Interviewer: The target is an HTH cro/C1-type domain-containing protein: MNQVDLDQLALVIGRAIAKHRVASGFTQEQVAEALGIGNEAVSRMERGLVMPTVARLVELAELFQCNAADLLTEASSRTSDQAKYVGQLLSKLGGNDRTMVVEIVERLAGRLAKR

The starting antibody Fv is: VH: EVQLVESGGGLVQPGGSLRLSCEASEITFSNPFKNWVRQAPGKGLEWVSIILLFLRNRYADSVKGRFTISRDNSKNTMYLQMNSLRAEDTAVYYCARNQGPKALLFWGQGTLVTVSS VL: QSVLTQPPSVSAAPGQKVTISCSGSSSNIGSNAVSWYQQLPGTAPKLLIYDNNKRPSGIPDRFSGSKSGTSATLGITGLQTGDEADYYCGTMDLSTLRFVFGGGTKLTVL

In silico complex, binder last:
Amino acid sequence: MNQVDLDQLALVIGRAIAKHRVASGFTQEQVAEALGIGNEAVSRMERGLVMPTVARLVELAELFQCNAADLLTEASSRTSDQAKYVGQLLSKLGGNDRTMVVEIVERLAGRLAKR
Amino acid sequence: EVQLVESGGGLVQPGGSLRLSCEASEITFSNPFKNWVRQAPGKGLEWVSIILLFLRNRYADSVKGRFTISRDNSKNTMYLQMNSLRAEDTAVYYCARNQGPKALLFWGQGTLVTVSS
Amino acid sequence: QSVLTQPPSVSAAPGQKVTISCSGSSSNIGSNAVSWYQQLPGTAPKLLIYDNNKRPSGIPDRFSGSKSGTSATLGITGLQTGDEADYYCGTMDLSTLRFVFGGGTKLTVL
């Protein structure tokens, strides 16, 4: 079994929280008050000193108006925008058609990644 | 291209109840903040309530305890249950969706609620 | 009285410039971004300015916004008769997730 590097994950999450907080216009104090937690709790999460619970990530995502998954990575927002668009296209399809499109995308992405 | 359509307005006596609906034309993967805003005849805009998915909903003090905001995500619809209605609740009720957390970008055309004997 | 104070009315001739003020406090405008809304007669409000000075797509650049301390200003240049409307400032308190509007300003284009 692979083991997750918890120190690295906490830093990645903390940086993502800070990035989305600043982009959405919240101060650390405003986040703390909105969630009913102490100011140091927000600061510690952003510095990677505390691993937030899943419930906390969901709350932060709602405040920042992003997906909770966006708080788990520093990956480019360009890919995230394209994923949202593809998801909208898939939502218009029936189950069999949706599965076929996902399979096609998976095959194409796999082939292009080996170049 | 987002369209918000309110419904359920009408004439109701004081002390009565009414439920407003706001249906959105577009389902989103994000869960944008959604609001009710009202405007009494000849008066300004008054924010009424915001619905949140995971955080507690918020209400203006003037309606707290009498109005309840709710949602049905399968229908992409927000509701405002208004109980113990008073003459001062007479207004056009708008639904509005935020752009990010701060500003009300998308507005419906409103539904009129008249509270009168 | 509204928490955010606006003049009840302003007027100017076509082609001229007008400004509309919005006065608040350190706890609202001083700490949070300001947005502006236009309500044409008989219509729903429309977002005109957000984040103090940014325009949504489709809003012409003759509409501008600014914020200084606990006050905000909407500027409109090149006035047109179609600009005759009510204008509201507003702010979301990010610590409580509550919204407040100003009392509104009626713009008359003479």

Designer: Every effect on binding is a computational judgment of a predicted structure, not a measurement.

Interviewer: Numbering each chain sequentially, what does the first round, VH F54N with VL L94F, do?

Designer: Predicted binding is far weaker. Originally, VH F54 rests against target V58 and E62, and VL L94 against target F26 and Q30. The variant has no reliable pose, and neither replacement can be blamed alone. The starting design remains the parent sequence.

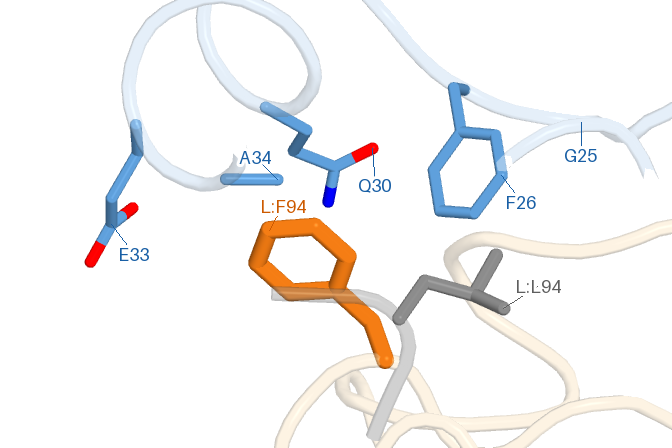
VL L94F near target F26, Q30 and E33, with the old side chain gray, the new one orange and target residues blue. In every panel, a dashed line is a polar contact in that particular model; only those that persist from model to model count as bonds in the text.

Interviewer: What about VH F33W?

Designer: The predicted effect is positive, so this becomes the parent sequence. Phenylalanine touches target E62, L63 and Q65, with a backbone hydrogen bond to Q65. Tryptophan concentrates on E62, both packing and hydrogen bonding. Its indole NH can donate to a carboxylate, which may outweigh the packing lost here and at VH L52, F54 and P101.

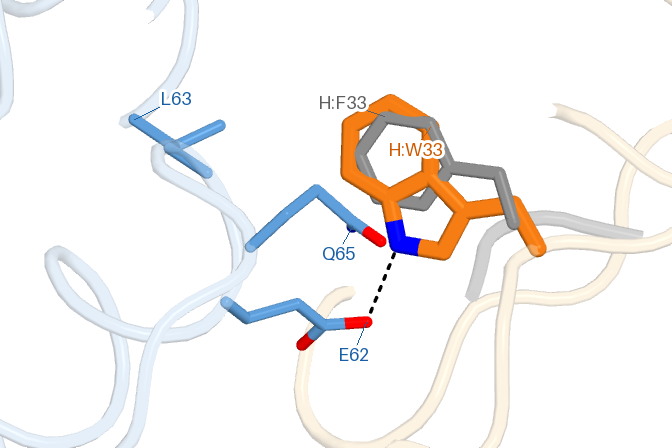
VH F33W beside target E62, L63 and Q65.

Interviewer: How does VL L94V fare?

Designer: It is expected to be a much weaker binder and is dropped. Leucine lies against target F26 and Q30, whereas the variant cannot be placed with confidence. Valine is also hydrophobic, but it is shorter and branches nearer the backbone, so it may not reach that surface.

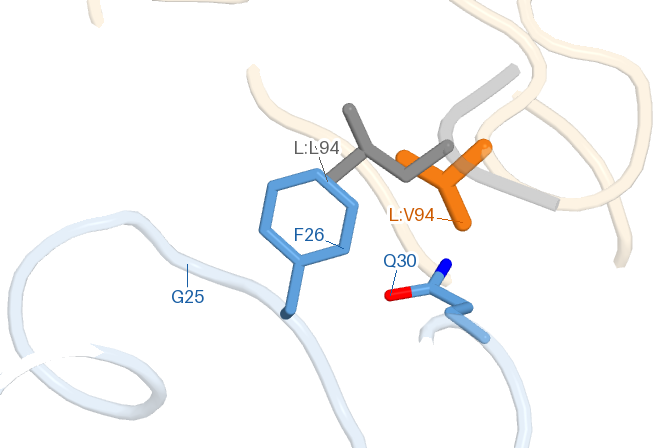
VL L94V with target G25, F26 and Q30.

Interviewer: And VH F54V?

Designer: It is predicted to be neutral, and the parent sequence keeps phenylalanine. Valine preserves the contact with target V58 and the backbone hydrogen bond to E62, adding packing against E59 and E62. VH P101 also gains contact with target F26. An aromatic ring seems unnecessary at VH 54.

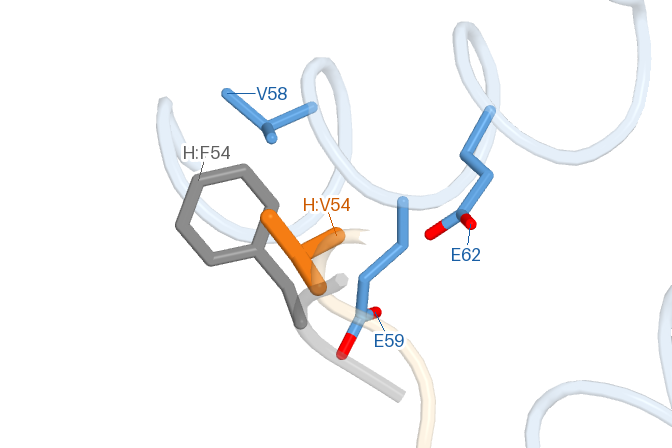
VH F54V beside target V58, E59 and E62.

Interviewer: What happens with VL L94Q?

Designer: Predicted binding is weaker, so leucine stays. Glutamine still lies against target F26 and Q30, and adds hydrogen bonds to Q30 and the G25 backbone. Those bonds may not repay the cost of taking a polar amide out of water.

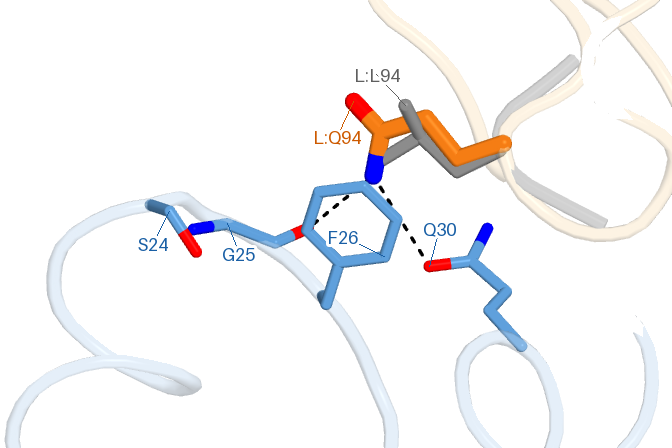
VL L94Q among target S24, G25, F26 and Q30.

Interviewer: And VL L94P?

Designer: The predicted effect is strongly negative, and the parent sequence stands. Proline touches target F26 and Q30 just as leucine does, so the contacts don't explain it. Its ring restricts the backbone and might strain CDR-L3.

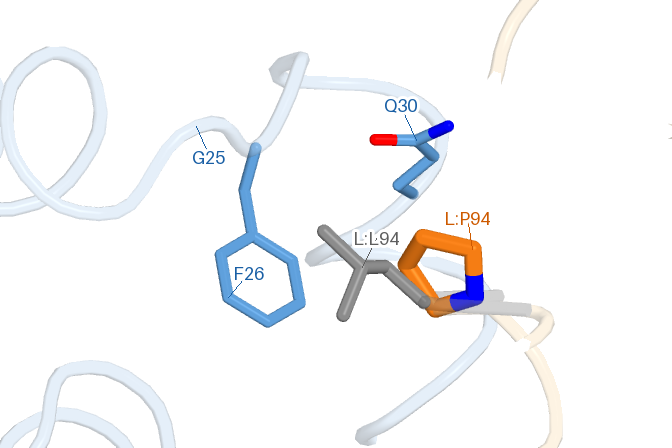
VL L94P beside target G25, F26 and Q30.

Interviewer: What does VH W33L do?

Designer: It is predicted to be deleterious, so tryptophan is retained. Leucine gives up the packing and hydrogen bond with target E62, instead touching Q65 and bonding to it through the backbone. Nearby, VH L52 and F54 regain packing on target E62, while VH L55 trades it for target L35. Neither leucine nor phenylalanine has a side-chain donor, which supports the idea that tryptophan's hydrogen bond matters.

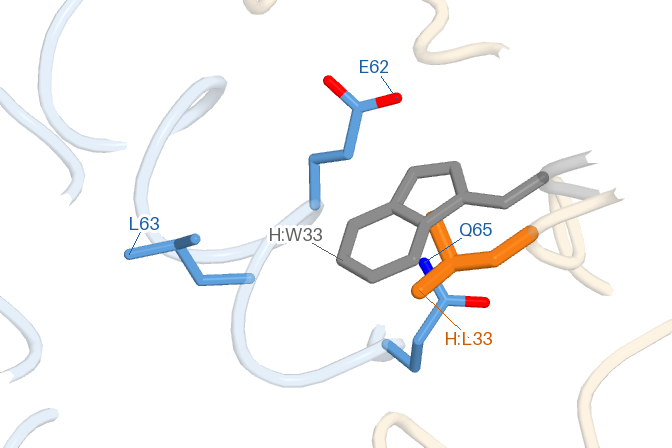
VH W33L with target E62, L63 and Q65.

Interviewer: How about VL L94T?

Designer: Predicted binding is much weaker, and the replacement is discarded. No dependable pose emerges to compare with leucine's contacts on target F26 and Q30. Threonine shares valine's short, branched shape. Since the longer glutamine does less harm than either, reach and shape may count for even more than hydrophobicity here.

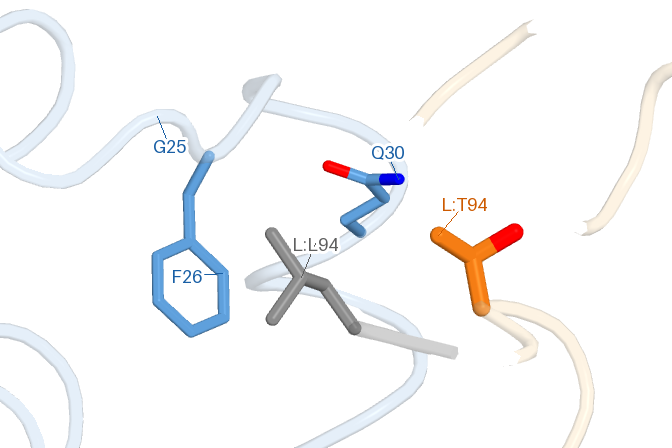
VL L94T with target G25, F26 and Q30.

Interviewer: What comes of VH A103P, in CDR-H3?

Designer: This is expected to be a stronger binder and becomes the parent sequence. Neither residue consistently touches the target. Elsewhere, VH P101 gains packing on target F26. The hydrogen bond from VL S31 to target Q30 shifts from backbone to side chain, and VL N32 loses its bond to Q30. Proline may act indirectly, by holding the loop in a useful shape.

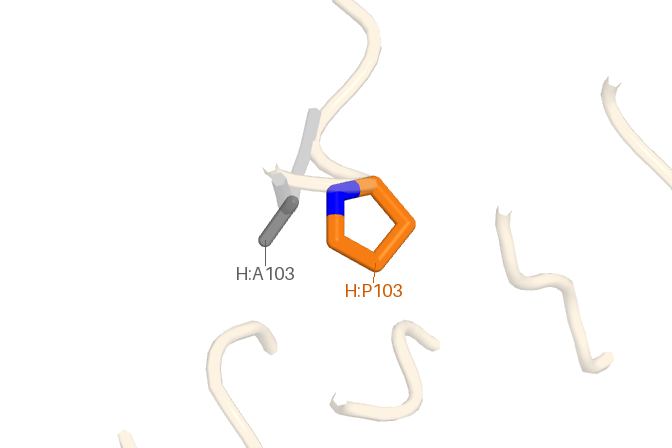
VH A103P, with no target residue close enough to draw.

Interviewer: And VL L94P/S95R?

Designer: The pair is predicted to be highly deleterious and is not kept. In the parent sequence, VL L94 meets target F26 and Q30, while VL S95 touches target E33 and bonds to A34 backbone to backbone. The variant's placement is uncertain. Proline alone already carries a large predicted penalty, so this round says little about arginine.

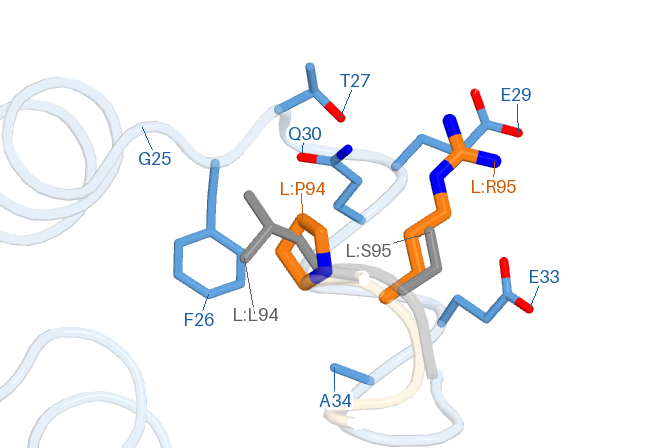
VL L94P/S95R with target F26, Q30, E33 and A34.

Interviewer: How does VH L52F/L53R fare?

Designer: Predicted binding is stronger, and both replacements carry forward. Before and after, VH 52 only grazes target E62, and VH 53 bonds to it through the backbone, so the contacts offer no explanation. Arginine's positive charge could suit this acidic patch, but the two contributions cannot be separated.

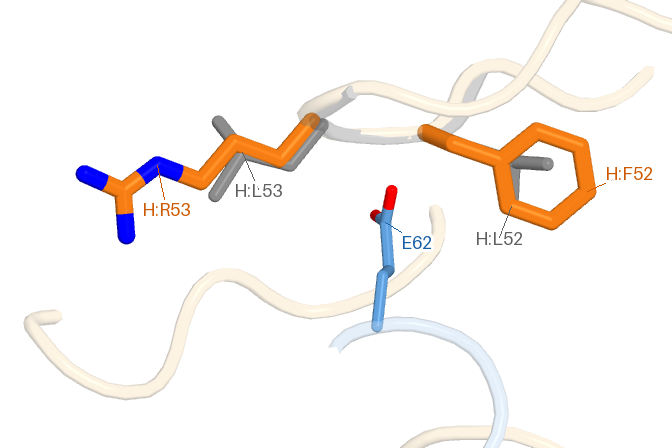
VH L52F/L53R beside target E62.

Interviewer: What about VH L105E with VL M92F?

Designer: Together they are predicted to be beneficial, and both join the parent sequence. Neither position has a persistent target contact, with either the old or the new residue. They might adjust how CDR-H3 and CDR-L3 sit, but that is conjecture, and neither earns individual credit.

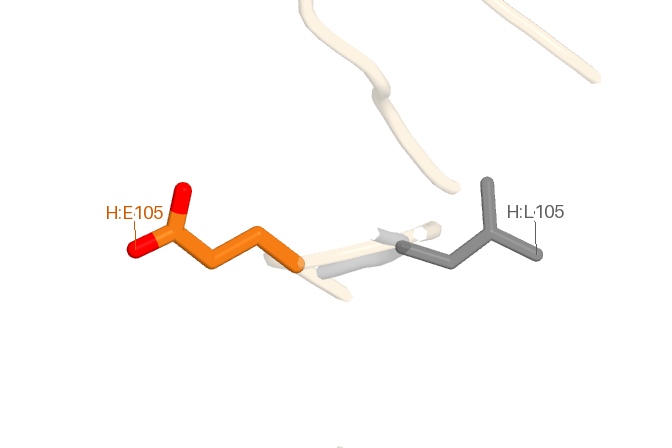
VH L105E, with no target residue near enough to show.

Interviewer: What does VH N31K do?

Designer: Predicted binding is about the same, so asparagine stays. Neither side chain steadily engages the target in this background. VL S95 picks up contact with target Q30, while VH F52 loses packing on target E62 and VH Q99 loses its hydrogen bond to target Q65. These shifts may be minor or may offset one another.

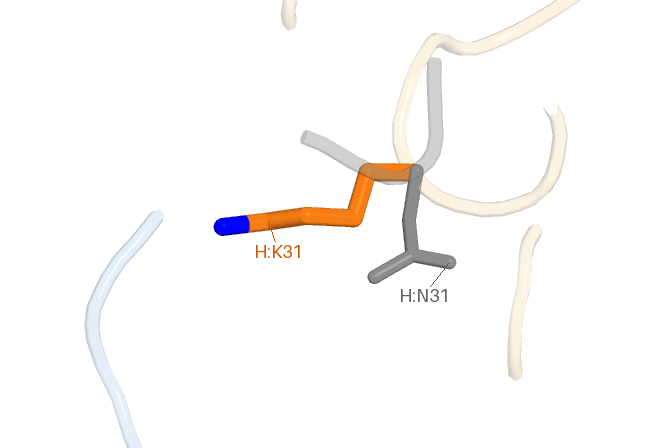
VH N31K, with no target residue within drawing range.

Interviewer: And VL R98K?

Designer: The predicted effect is neutral, leaving the parent sequence unchanged. The replacement conserves a positive charge at a CDR-L3 position where neither residue makes lasting contact with the target.

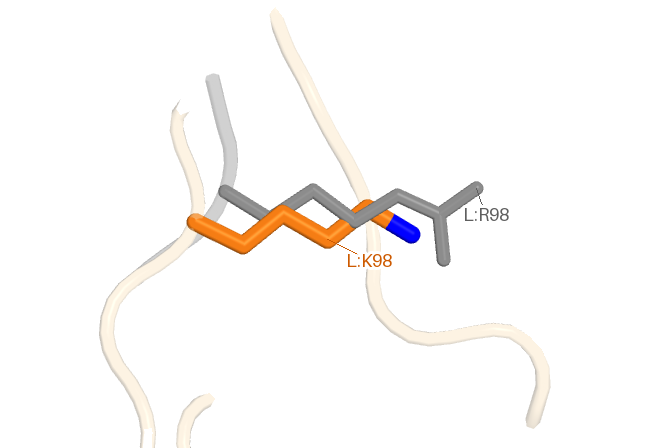
VL R98K, with no target residue close enough to appear.

Interviewer: What happens with VH F54N and VL S31T?

Designer: That variant is expected to be a far weaker binder and is set aside. In the parent sequence, VH F54 touches target V58 and bonds to E62 through its backbone, while VL S31 bonds to target Q30. The variant yields no trustworthy pose. Both rounds containing VH F54N fare badly while valine is tolerated, suggesting a need for a nonpolar side chain, though asparagine is never tested alone.

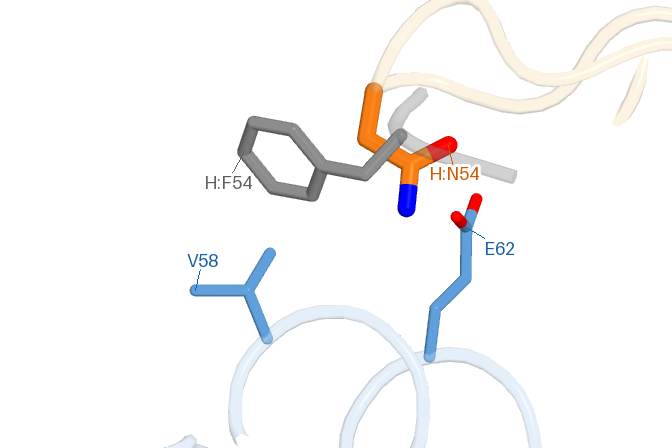
VH F54N with target V58 and E62.

Interviewer: Which design is best overall?

Designer: The one combining VH F33W/L52F/L53R/A103P/L105E with VL M92F, whose predicted binding is far stronger than the starting design's, with a confidently modelled interface. Its sequence is: VH: EVQLVESGGGLVQPGGSLRLSCEASEITFSNPWKNWVRQAPGKGLEWVSIIFRFLRNRYADSVKGRFTISRDNSKNTMYLQMNSLRAEDTAVYYCARNQGPKPLEFWGQGTLVTVSS VL: QSVLTQPPSVSAAPGQKVTISCSGSSSNIGSNAVSWYQQLPGTAPKLLIYDNNKRPSGIPDRFSGSKSGTSATLGITGLQTGDEADYYCGTFDLSTLRFVFGGGTKLTVL

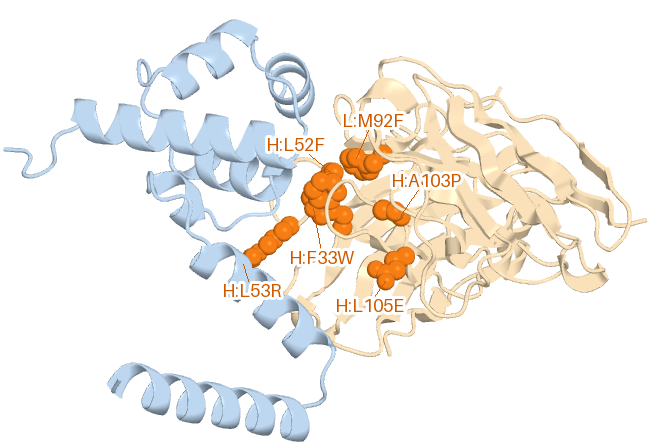
The whole final complex, with the target pale blue, the binder pale orange and side chains that differ from the start as orange spheres.

Interviewer: What does this target want from a binder?

Designer: The predictions favor surrounding target E62, on a helix, with hydrogen bond donors: the tryptophan at VH 33 and the backbone of VH 53 to 55. Nonpolar side chains flank those bonds, with phenylalanine or valine at VH 54 against target V58, and VH L55 and VL L97 against target L63.

At target F26 and Q30, they favor leucine at VL 94, accompanied by packing from VH P101 and a hydrogen bond from VL S31. Further hydrogen bonds link VH R58 and VL S95 to the backbone of target A34, and VH Q99 to target Q65. They also favor proline at VH 103 and, as pairs, VH F52 with R53 and VH E105 with VL F92.

They argue against short or polar side chains and proline at VL 94, against phenylalanine or leucine at VH 33 and, less certainly, against asparagine at VH 54.